Q: The target is the enamine deaminase RidA from Streptomyces: MERTAVNPVTWSVEMGFNQGEVVSGHTRTLYISGQTAMNADGKPQHDGDMPAQLALSVGNLEAVLGEAGMSLAHLVRLNVYTTDVDLVFQHYGVLAARLGAAGVAPTTTMLGVTRLAIPGQMVELEGTAVA

The starting minibinder is: SELNEADRRELRSIEEKQRGLAEYKPAFIKKHRERMAELIREDGEGNRDYIRMLEIPADGGMEGFPIYAADLAEAKRRLFERVRERARQ

Modelled complex:
Amino acid sequence: MERTAVNPVTWSVEMGFNQGEVVSGHTRTLYISGQTAMNADGKPQHDGDMPAQLALSVGNLEAVLGEAGMSLAHLVRLNVYTTDVDLVFQHYGVLAARLGAAGVAPTTTMLGVTRLAIPGQMVELEGTAVA
Amino acid sequence: SELNEADRRELRSIEEKQRGLAEYKPAFIKKHRERMAELIREDGEGNRDYIRMLEIPADGGMEGFPIYAADLAEAKRRLFERVRERARQ
Repeated sequence: MERTAVNPVTWSVEMGFNQGEVVSGHTRTLYISGQTAMNADGKPQHDGDMPAQLALSVGNLEAVLGEAGMSLAHLVRLNVYTTDVDLVFQHYGVLAARLGAAGVAPTTTMLGVTRLAIPGQMVELEGTAVA
Repeated sequence: SELNEADRRELRSIEEKQRGLAEYKPAFIKKHRERMAELIREDGEGNRDYIRMLEIPADGGMEGFPIYAADLAEAKRRLFERVRERARQ
């Protein structure tokens, strides 16, 4: 499997994501449903606590990857949906530390939304991974 | 003989993440400082709102690094505690 970053401009690399990425020679693609700060019983956690919601959301993303025999290093695409973009940026190190430790810079979109589907959840992570 | 194969796999995973985190943190700080300096130098007034968006209050964006480092250290301590418990049996 080959992964080639595509950056006609480089400003996003400094923020931890590539403008694009070509993937070839992979045999499996994992599409991951949006992950929020839900516990194993499907109950929302950490109402009002963005850093705790980010940590649990990425932990839930990692759990899906792990069940598929993958890790954050296999992540090629990440969408971040949030009710408060500024608050996510203030706590972005929670996500960046984990992605950075895995050495991955997935193509990324972050959008502010009016609300997430689960009441009290302020951030949702949607990923695509390849192996 | 103290670590089984599952322990060794877990330990390698933790240590790879610790190494990756240690390398990434200084690079992140350096790139952030360089980007901010560039934006101020190029057009501080024209970039004011963008600079504010990228500005990390106090330790906001940086808080995730020590939290993750502590989580990894704790996972490692728990691994060796399990090994020691097994050795006492």

A: Every structure and every effect on binding described here is a computational prediction, not a measurement.

Q: In the binder's second helix, G64 lies in faint contact with the target's G93, V94, A97 and R98. What does G64W do?

A: It is predicted to diminish binding, so the starting design remains the parent. The mutant has no reliable placement on the target. Glycine has no side chain, and the gap here is probably too narrow for tryptophan's double ring.

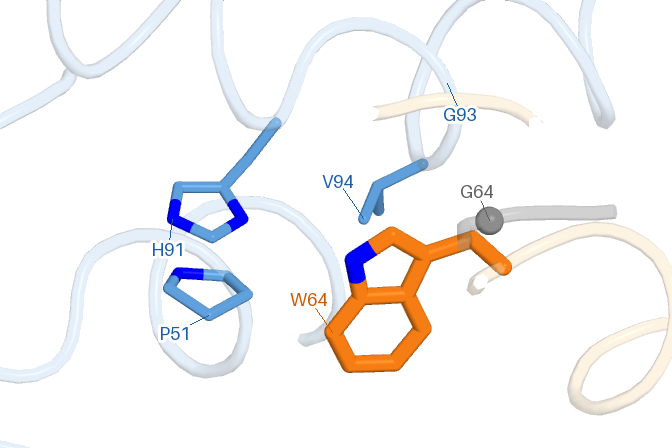
G64W near the target's P51, H91, G93 and V94, with the old side chain gray, the new one orange and target residues blue. Only one of the repeated predictions is pictured each time, with dashes for its possible hydrogen bonds; the discussion ignores those that don't recur across predictions.

Q: What about G20A+P57Y? G20, in the first helix, grazes the target's G100 and A101, and P57, in the second, has no lasting contact.

A: That brings a large predicted gain, and this mutant becomes the parent. Y57 lies against the target's M15, Y92 and A96 and hydrogen-bonds to the M15 backbone, while A20 only brushes A101. Elsewhere, the binder's H32 and Y50 gain hydrogen bonds to the target's E14, though L21 leaves the target's A97. The tyrosine looks like the main contributor, but both swaps could also steady their helices, and neither is tested alone.

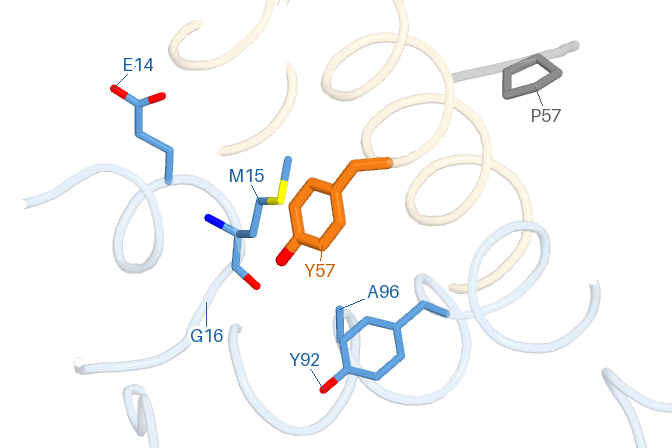
P57Y by the target's E14, M15, G16, Y92 and A96, with the old binder laid onto the new pose.

Q: The binder's L3 sits in a loop with no regular target contact, and Y68, in the second helix, rests on the target's R98. How does L3E+Y68T fare?

A: The predicted effect is strongly negative, and the parent stays. No dependable pose emerges. A short, branched threonine probably cannot cover the arginine as an aromatic ring does, although L3E may share the blame.

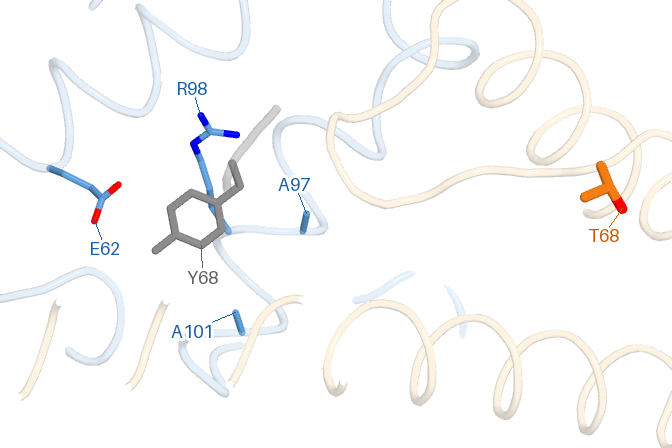
Y68T near the target's E62, A97, R98 and A101, with the mutant laid onto the parent's pose.

Q: Next is Y50L+E55S, both in the second helix. Y50 leans on the target's E14 and hydrogen-bonds to it, while E55 has no consistent partner on the target.

A: Predicted binding is essentially unchanged, so neither swap is kept. Neither L50 nor S55 holds a contact with the target. This parent apparently can spare the tyrosine's hydrogen bond, unless E55S offsets the loss.

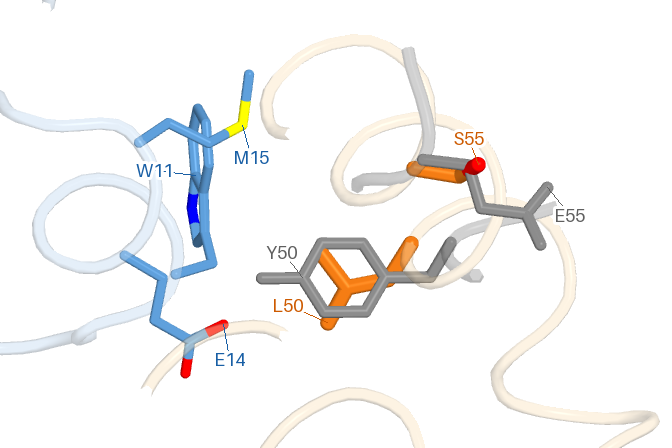
Y50L+E55S, shown with the target's W11, E14 and M15.

Q: And G60S? This second-helix glycine only skims the target's Q90, G93 and V94.

A: It is predicted to stabilize the complex, and the mutant takes over as parent. S60 nestles against the target's H91 and Y92 and hydrogen-bonds to the backbone of G93. Serine seems small enough to fit close to the target's helix while adding a polar group that can engage it.

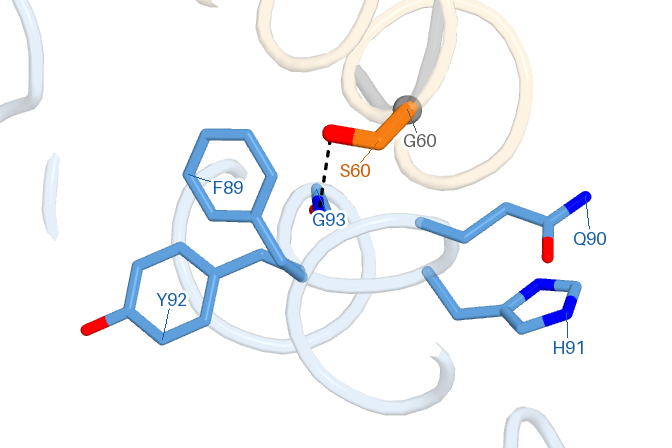
G60S beside the target's F89, Q90, H91, Y92 and G93.

Q: In this parent, Y50 contacts the target's W11, E14 and M15, with hydrogen bonds to E14 and the W11 backbone. What happens with Y50W?

A: The prediction hardly moves, and tyrosine stays. W50 still meets W11 and M15 and hydrogen-bonds to E14, though the bond to the W11 backbone goes. Another aromatic ring with a hydrogen-bond donor can apparently do much the same job.

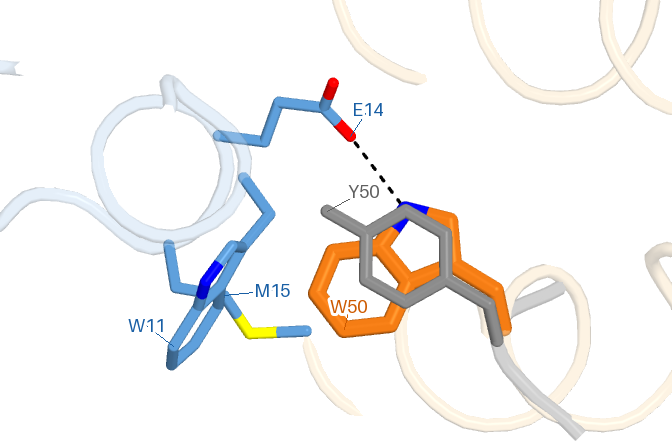
Y50W with the target's W11, E14 and M15.

Q: H32, in the first helix, hydrogen-bonds to the backbone of the target's E14. What if it changes along with that same tyrosine, in H32F+Y50L?

A: The result is a predicted loss, and the parent is retained. F32 touches E14 but cannot donate that hydrogen bond, and L50 loses hold of the target. Removing both polar links may be the cause. Y50L was tolerated in an earlier pairing, but the tyrosine was less engaged then, so the cost cannot be assigned to either swap.

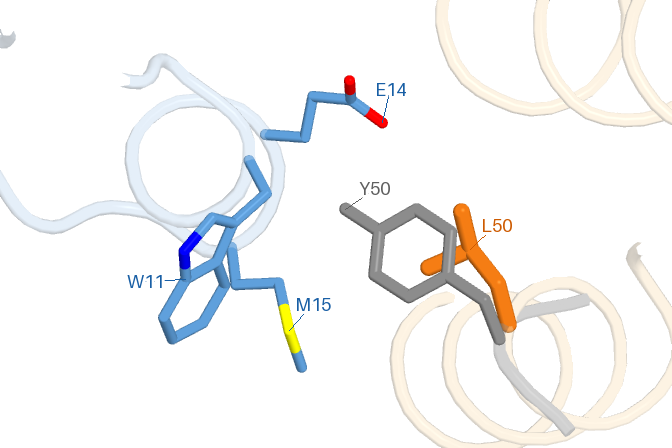
Y50L near the target's W11, E14 and M15.

Q: In the second helix, I56 sits against the target's F89, and I67 against V94. What comes of I56Y+I67V?

A: The pair is predicted to destabilize the complex substantially and is dropped. V67 still reaches V94, but Y56 finds no stable contact. The binder's M53 also leaves the target's F89, and S60 stops packing against H91. Tyrosine may be too bulky for the site, though the smaller valine could contribute too.

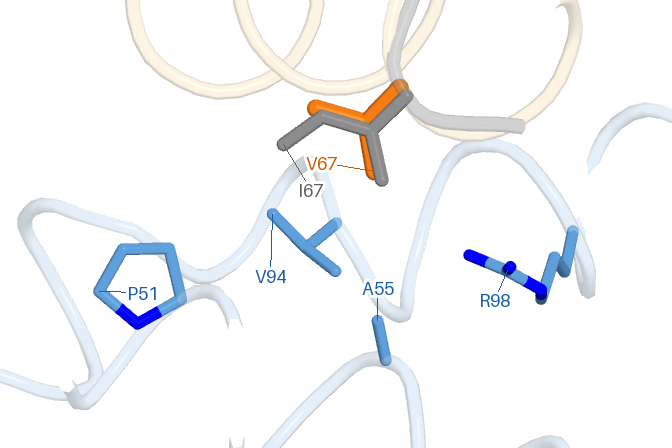
I67V among the target's P51, A55, V94 and R98.

Q: How about Y24I+I56R? Y24, in the first helix, covers the target's G100 and A101, and I56 still meets F89.

A: A large predicted loss leaves the parent in place. I24 keeps only G100, while R56 touches F89 and forms a salt bridge with the target's D86. The binder's K17, L21 and F28 gain contacts, but Y50 loses its hydrogen bonds and Y57 leaves the target's A96. The binder probably shifts, and the new salt bridge does not appear to make up for what is disturbed.

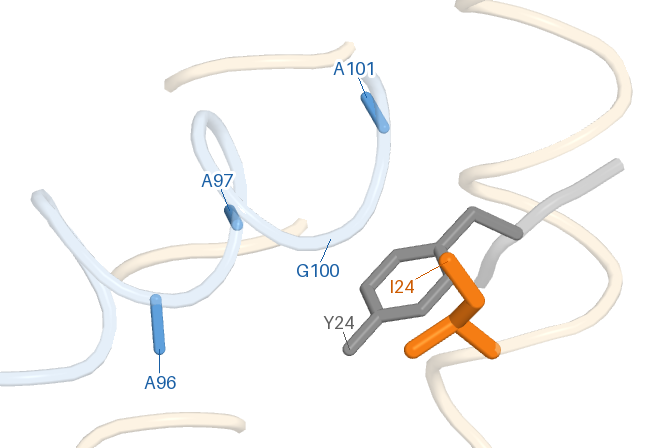
Y24I by the target's A96, A97, G100 and A101.

Q: Y50 lies at the target's W11, E14 and M15, and Y68 on its R98. What is the effect of Y50L+Y68M?

A: It is predicted to diminish binding sharply, and both tyrosines stay. L50 just brushes E14, whereas M68 reaches the target's A55 and V94 as well as R98. Wider contact is thus no guarantee of improvement. Both mutants lacking Y68 fare badly, which suggests its ring matters, but each carries another swap.

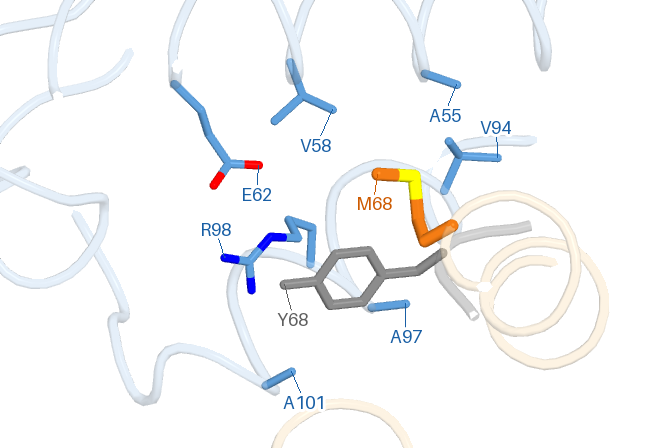
Y68M amid the target's A55, V58, E62, V94, A97, R98 and A101.

Q: R35, in the first helix, rests against the target's E14 and forms a salt bridge with it. What does R35N+I56M do, with I56 again starting on F89?

A: The predicted effect is negative and large, so the parent stands. N35 hydrogen-bonds to E14, and M56 still touches F89. However, the binder's H32 and Y50 lose their hydrogen bonds to E14, and M53 slips off F89. Losing the positive charge plausibly loosens the network around the glutamate, though I56M may also be involved.

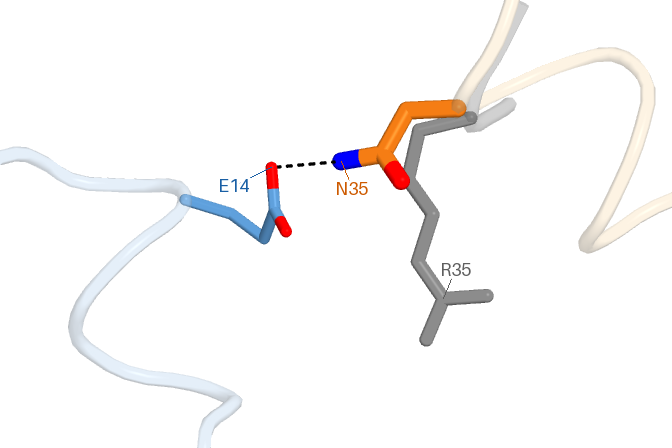
R35N facing the target's E14.

Q: F65, in the second helix, presses on the target's A97. What about F65W?

A: This swap is predicted to destabilize the complex and is not carried forward. W65 makes only glancing contact with A97. The larger ring probably cannot settle over the alanine as phenylalanine does.

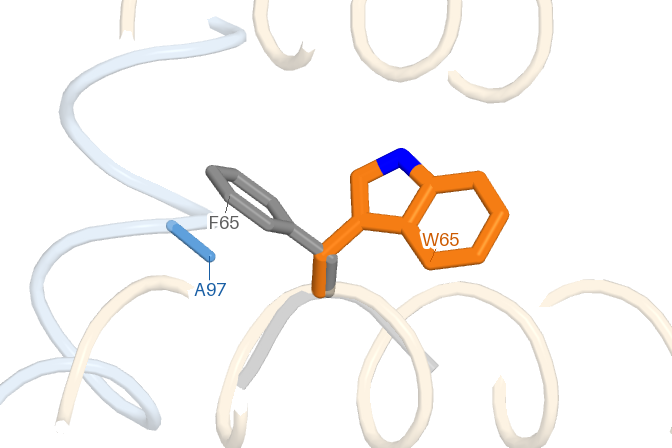
F65W next to the target's A97.

Q: And I56V on its own, where the isoleucine meets the target's F89?

A: It makes little predicted difference, and the parent keeps isoleucine. V56 preserves the F89 contact, so a compact, branched hydrophobic side chain seems sufficient.

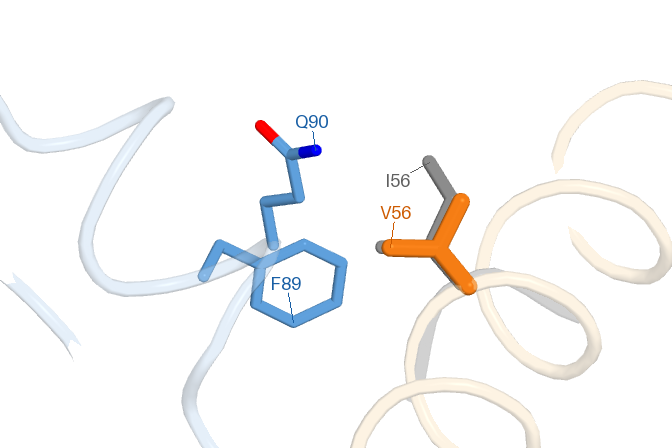
I56V near the target's F89 and Q90.

Q: G61, in the second helix, is only just in touch with the target's G93. How does G61M turn out?

A: It is predicted to boost binding, and this mutant is the new parent. M61 spreads over the target's G93, A96 and A97. Those small residues likely leave a shallow hollow that a flexible hydrophobic chain can fill. The gain comes even though the binder's H32 and Y50 lose their hydrogen bonds to the target's backbone.

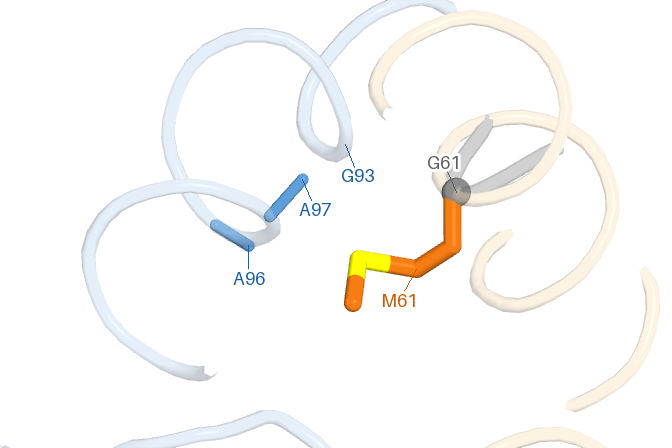
G61M against the target's G93, A96 and A97.

Q: E63, also in the second helix, contacts the target's P51, H91 and V94 and hydrogen-bonds to H91. What does E63L change?

A: The predicted effect is about neutral, so the parent is unchanged. L63 touches only H91, the binder's L21 leaves the target's A101, and M53 leaves F89. The contacts do not explain why this costs so little, but the hydrogen bond seems dispensable.

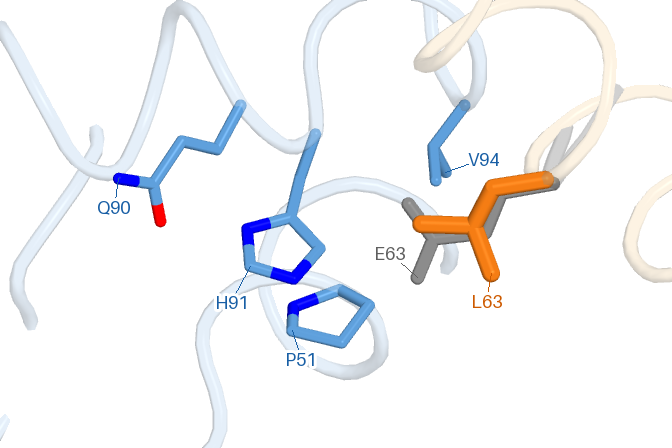
E63L with the target's P51, Q90, H91 and V94.

Q: M61 lies across the target's G93, A96 and A97. What about M61L?

A: Predicted binding stays about level, and methionine remains. L61 covers the same patch, although the binder's M53 and I56 leave the target's F89 and E63 leaves P51. Hydrophobic filling appears to matter more here than methionine itself.

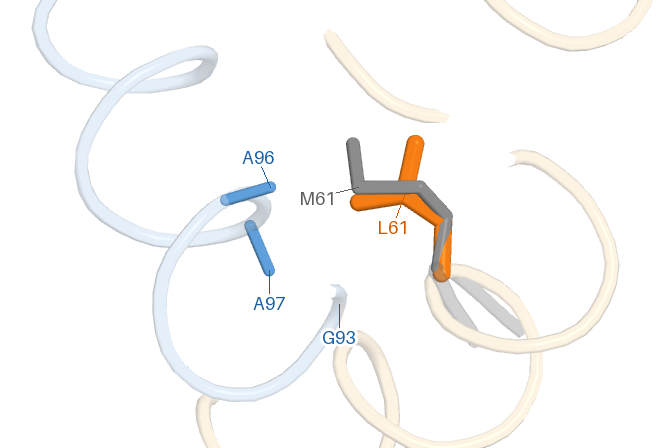
M61L over the target's G93, A96 and A97.

Q: In the second helix, M53 touches the target's M15 and F89, while S60 sits against H91 and Y92 and hydrogen-bonds to the G93 backbone. How does M53F+S60R do?

A: It gives a predicted loss, and the parent holds. F53 keeps only M15. R60 trades serine's contacts for packing on the target's Q90 and hydrogen bonds to the F89 and Q90 backbone. The binder's I56, Y57 and M61 lose the target's F89, A96 and G93, respectively. The added bulk may push the helix out of place, but either swap could be responsible.

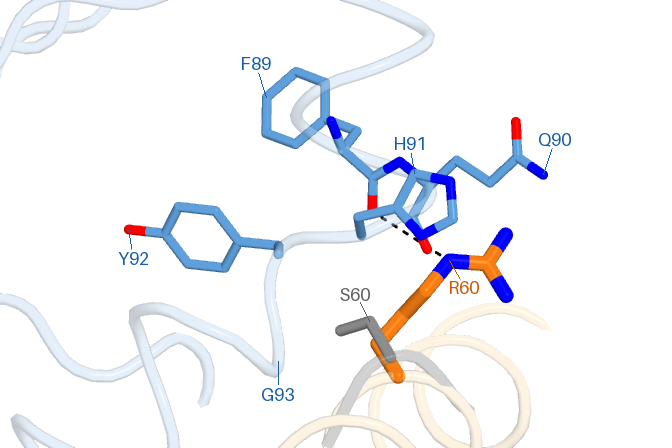
S60R beside the target's F89, Q90, H91, Y92 and G93.

Q: Which design is best overall?

A: The one carrying G20A+P57Y+G60S+G61M, which shows a large predicted gain over the start and a confidently modelled interface.

Its sequence is: SELNEADRRELRSIEEKQRALAEYKPAFIKKHRERMAELIREDGEGNRDYIRMLEIYADSMMEGFPIYAADLAEAKRRLFERVRERARQ

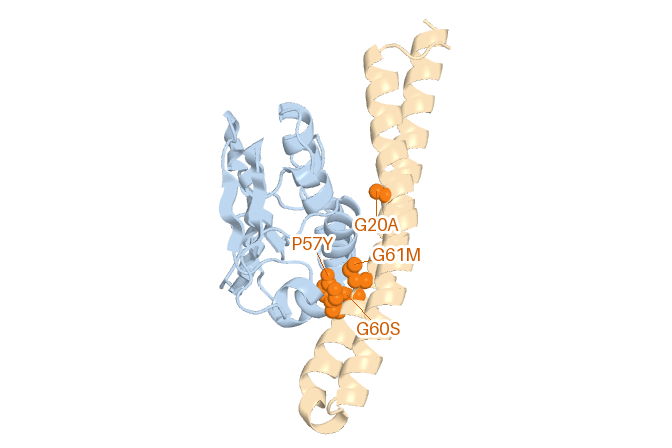
The final complex, with the target pale blue, the binder pale orange and side chains that differ from the start as orange spheres.

Q: What does this target want from a binder?

A: The predictions favor a second helix fitted closely to the target's helical surface from F89 to R98. The clearest evidence supports a small hydrogen-bonding serine at binder position 60 and a hydrophobic methionine or leucine at 61. Phenylalanine suits 65, and isoleucine or valine suits 56. Paired swaps suggest tyrosine at 57, bridging the target's M15, Y92 and A96, and tyrosines at 24 and 68, over G100 and R98.

Around the target's E14, the models favor a positive charge at binder position 35, also on paired evidence, and accept tyrosine or tryptophan at 50. The binder's K17 and D71 form salt bridges with the target's E62 and R98, though neither is tested.

The predictions argue against tryptophan at binder positions 64 and 65 and, less certainly, against longer side chains at 56 or 60 and removing the ring at 68. They favor filling gaps with side chains that fit without displacing their neighbors.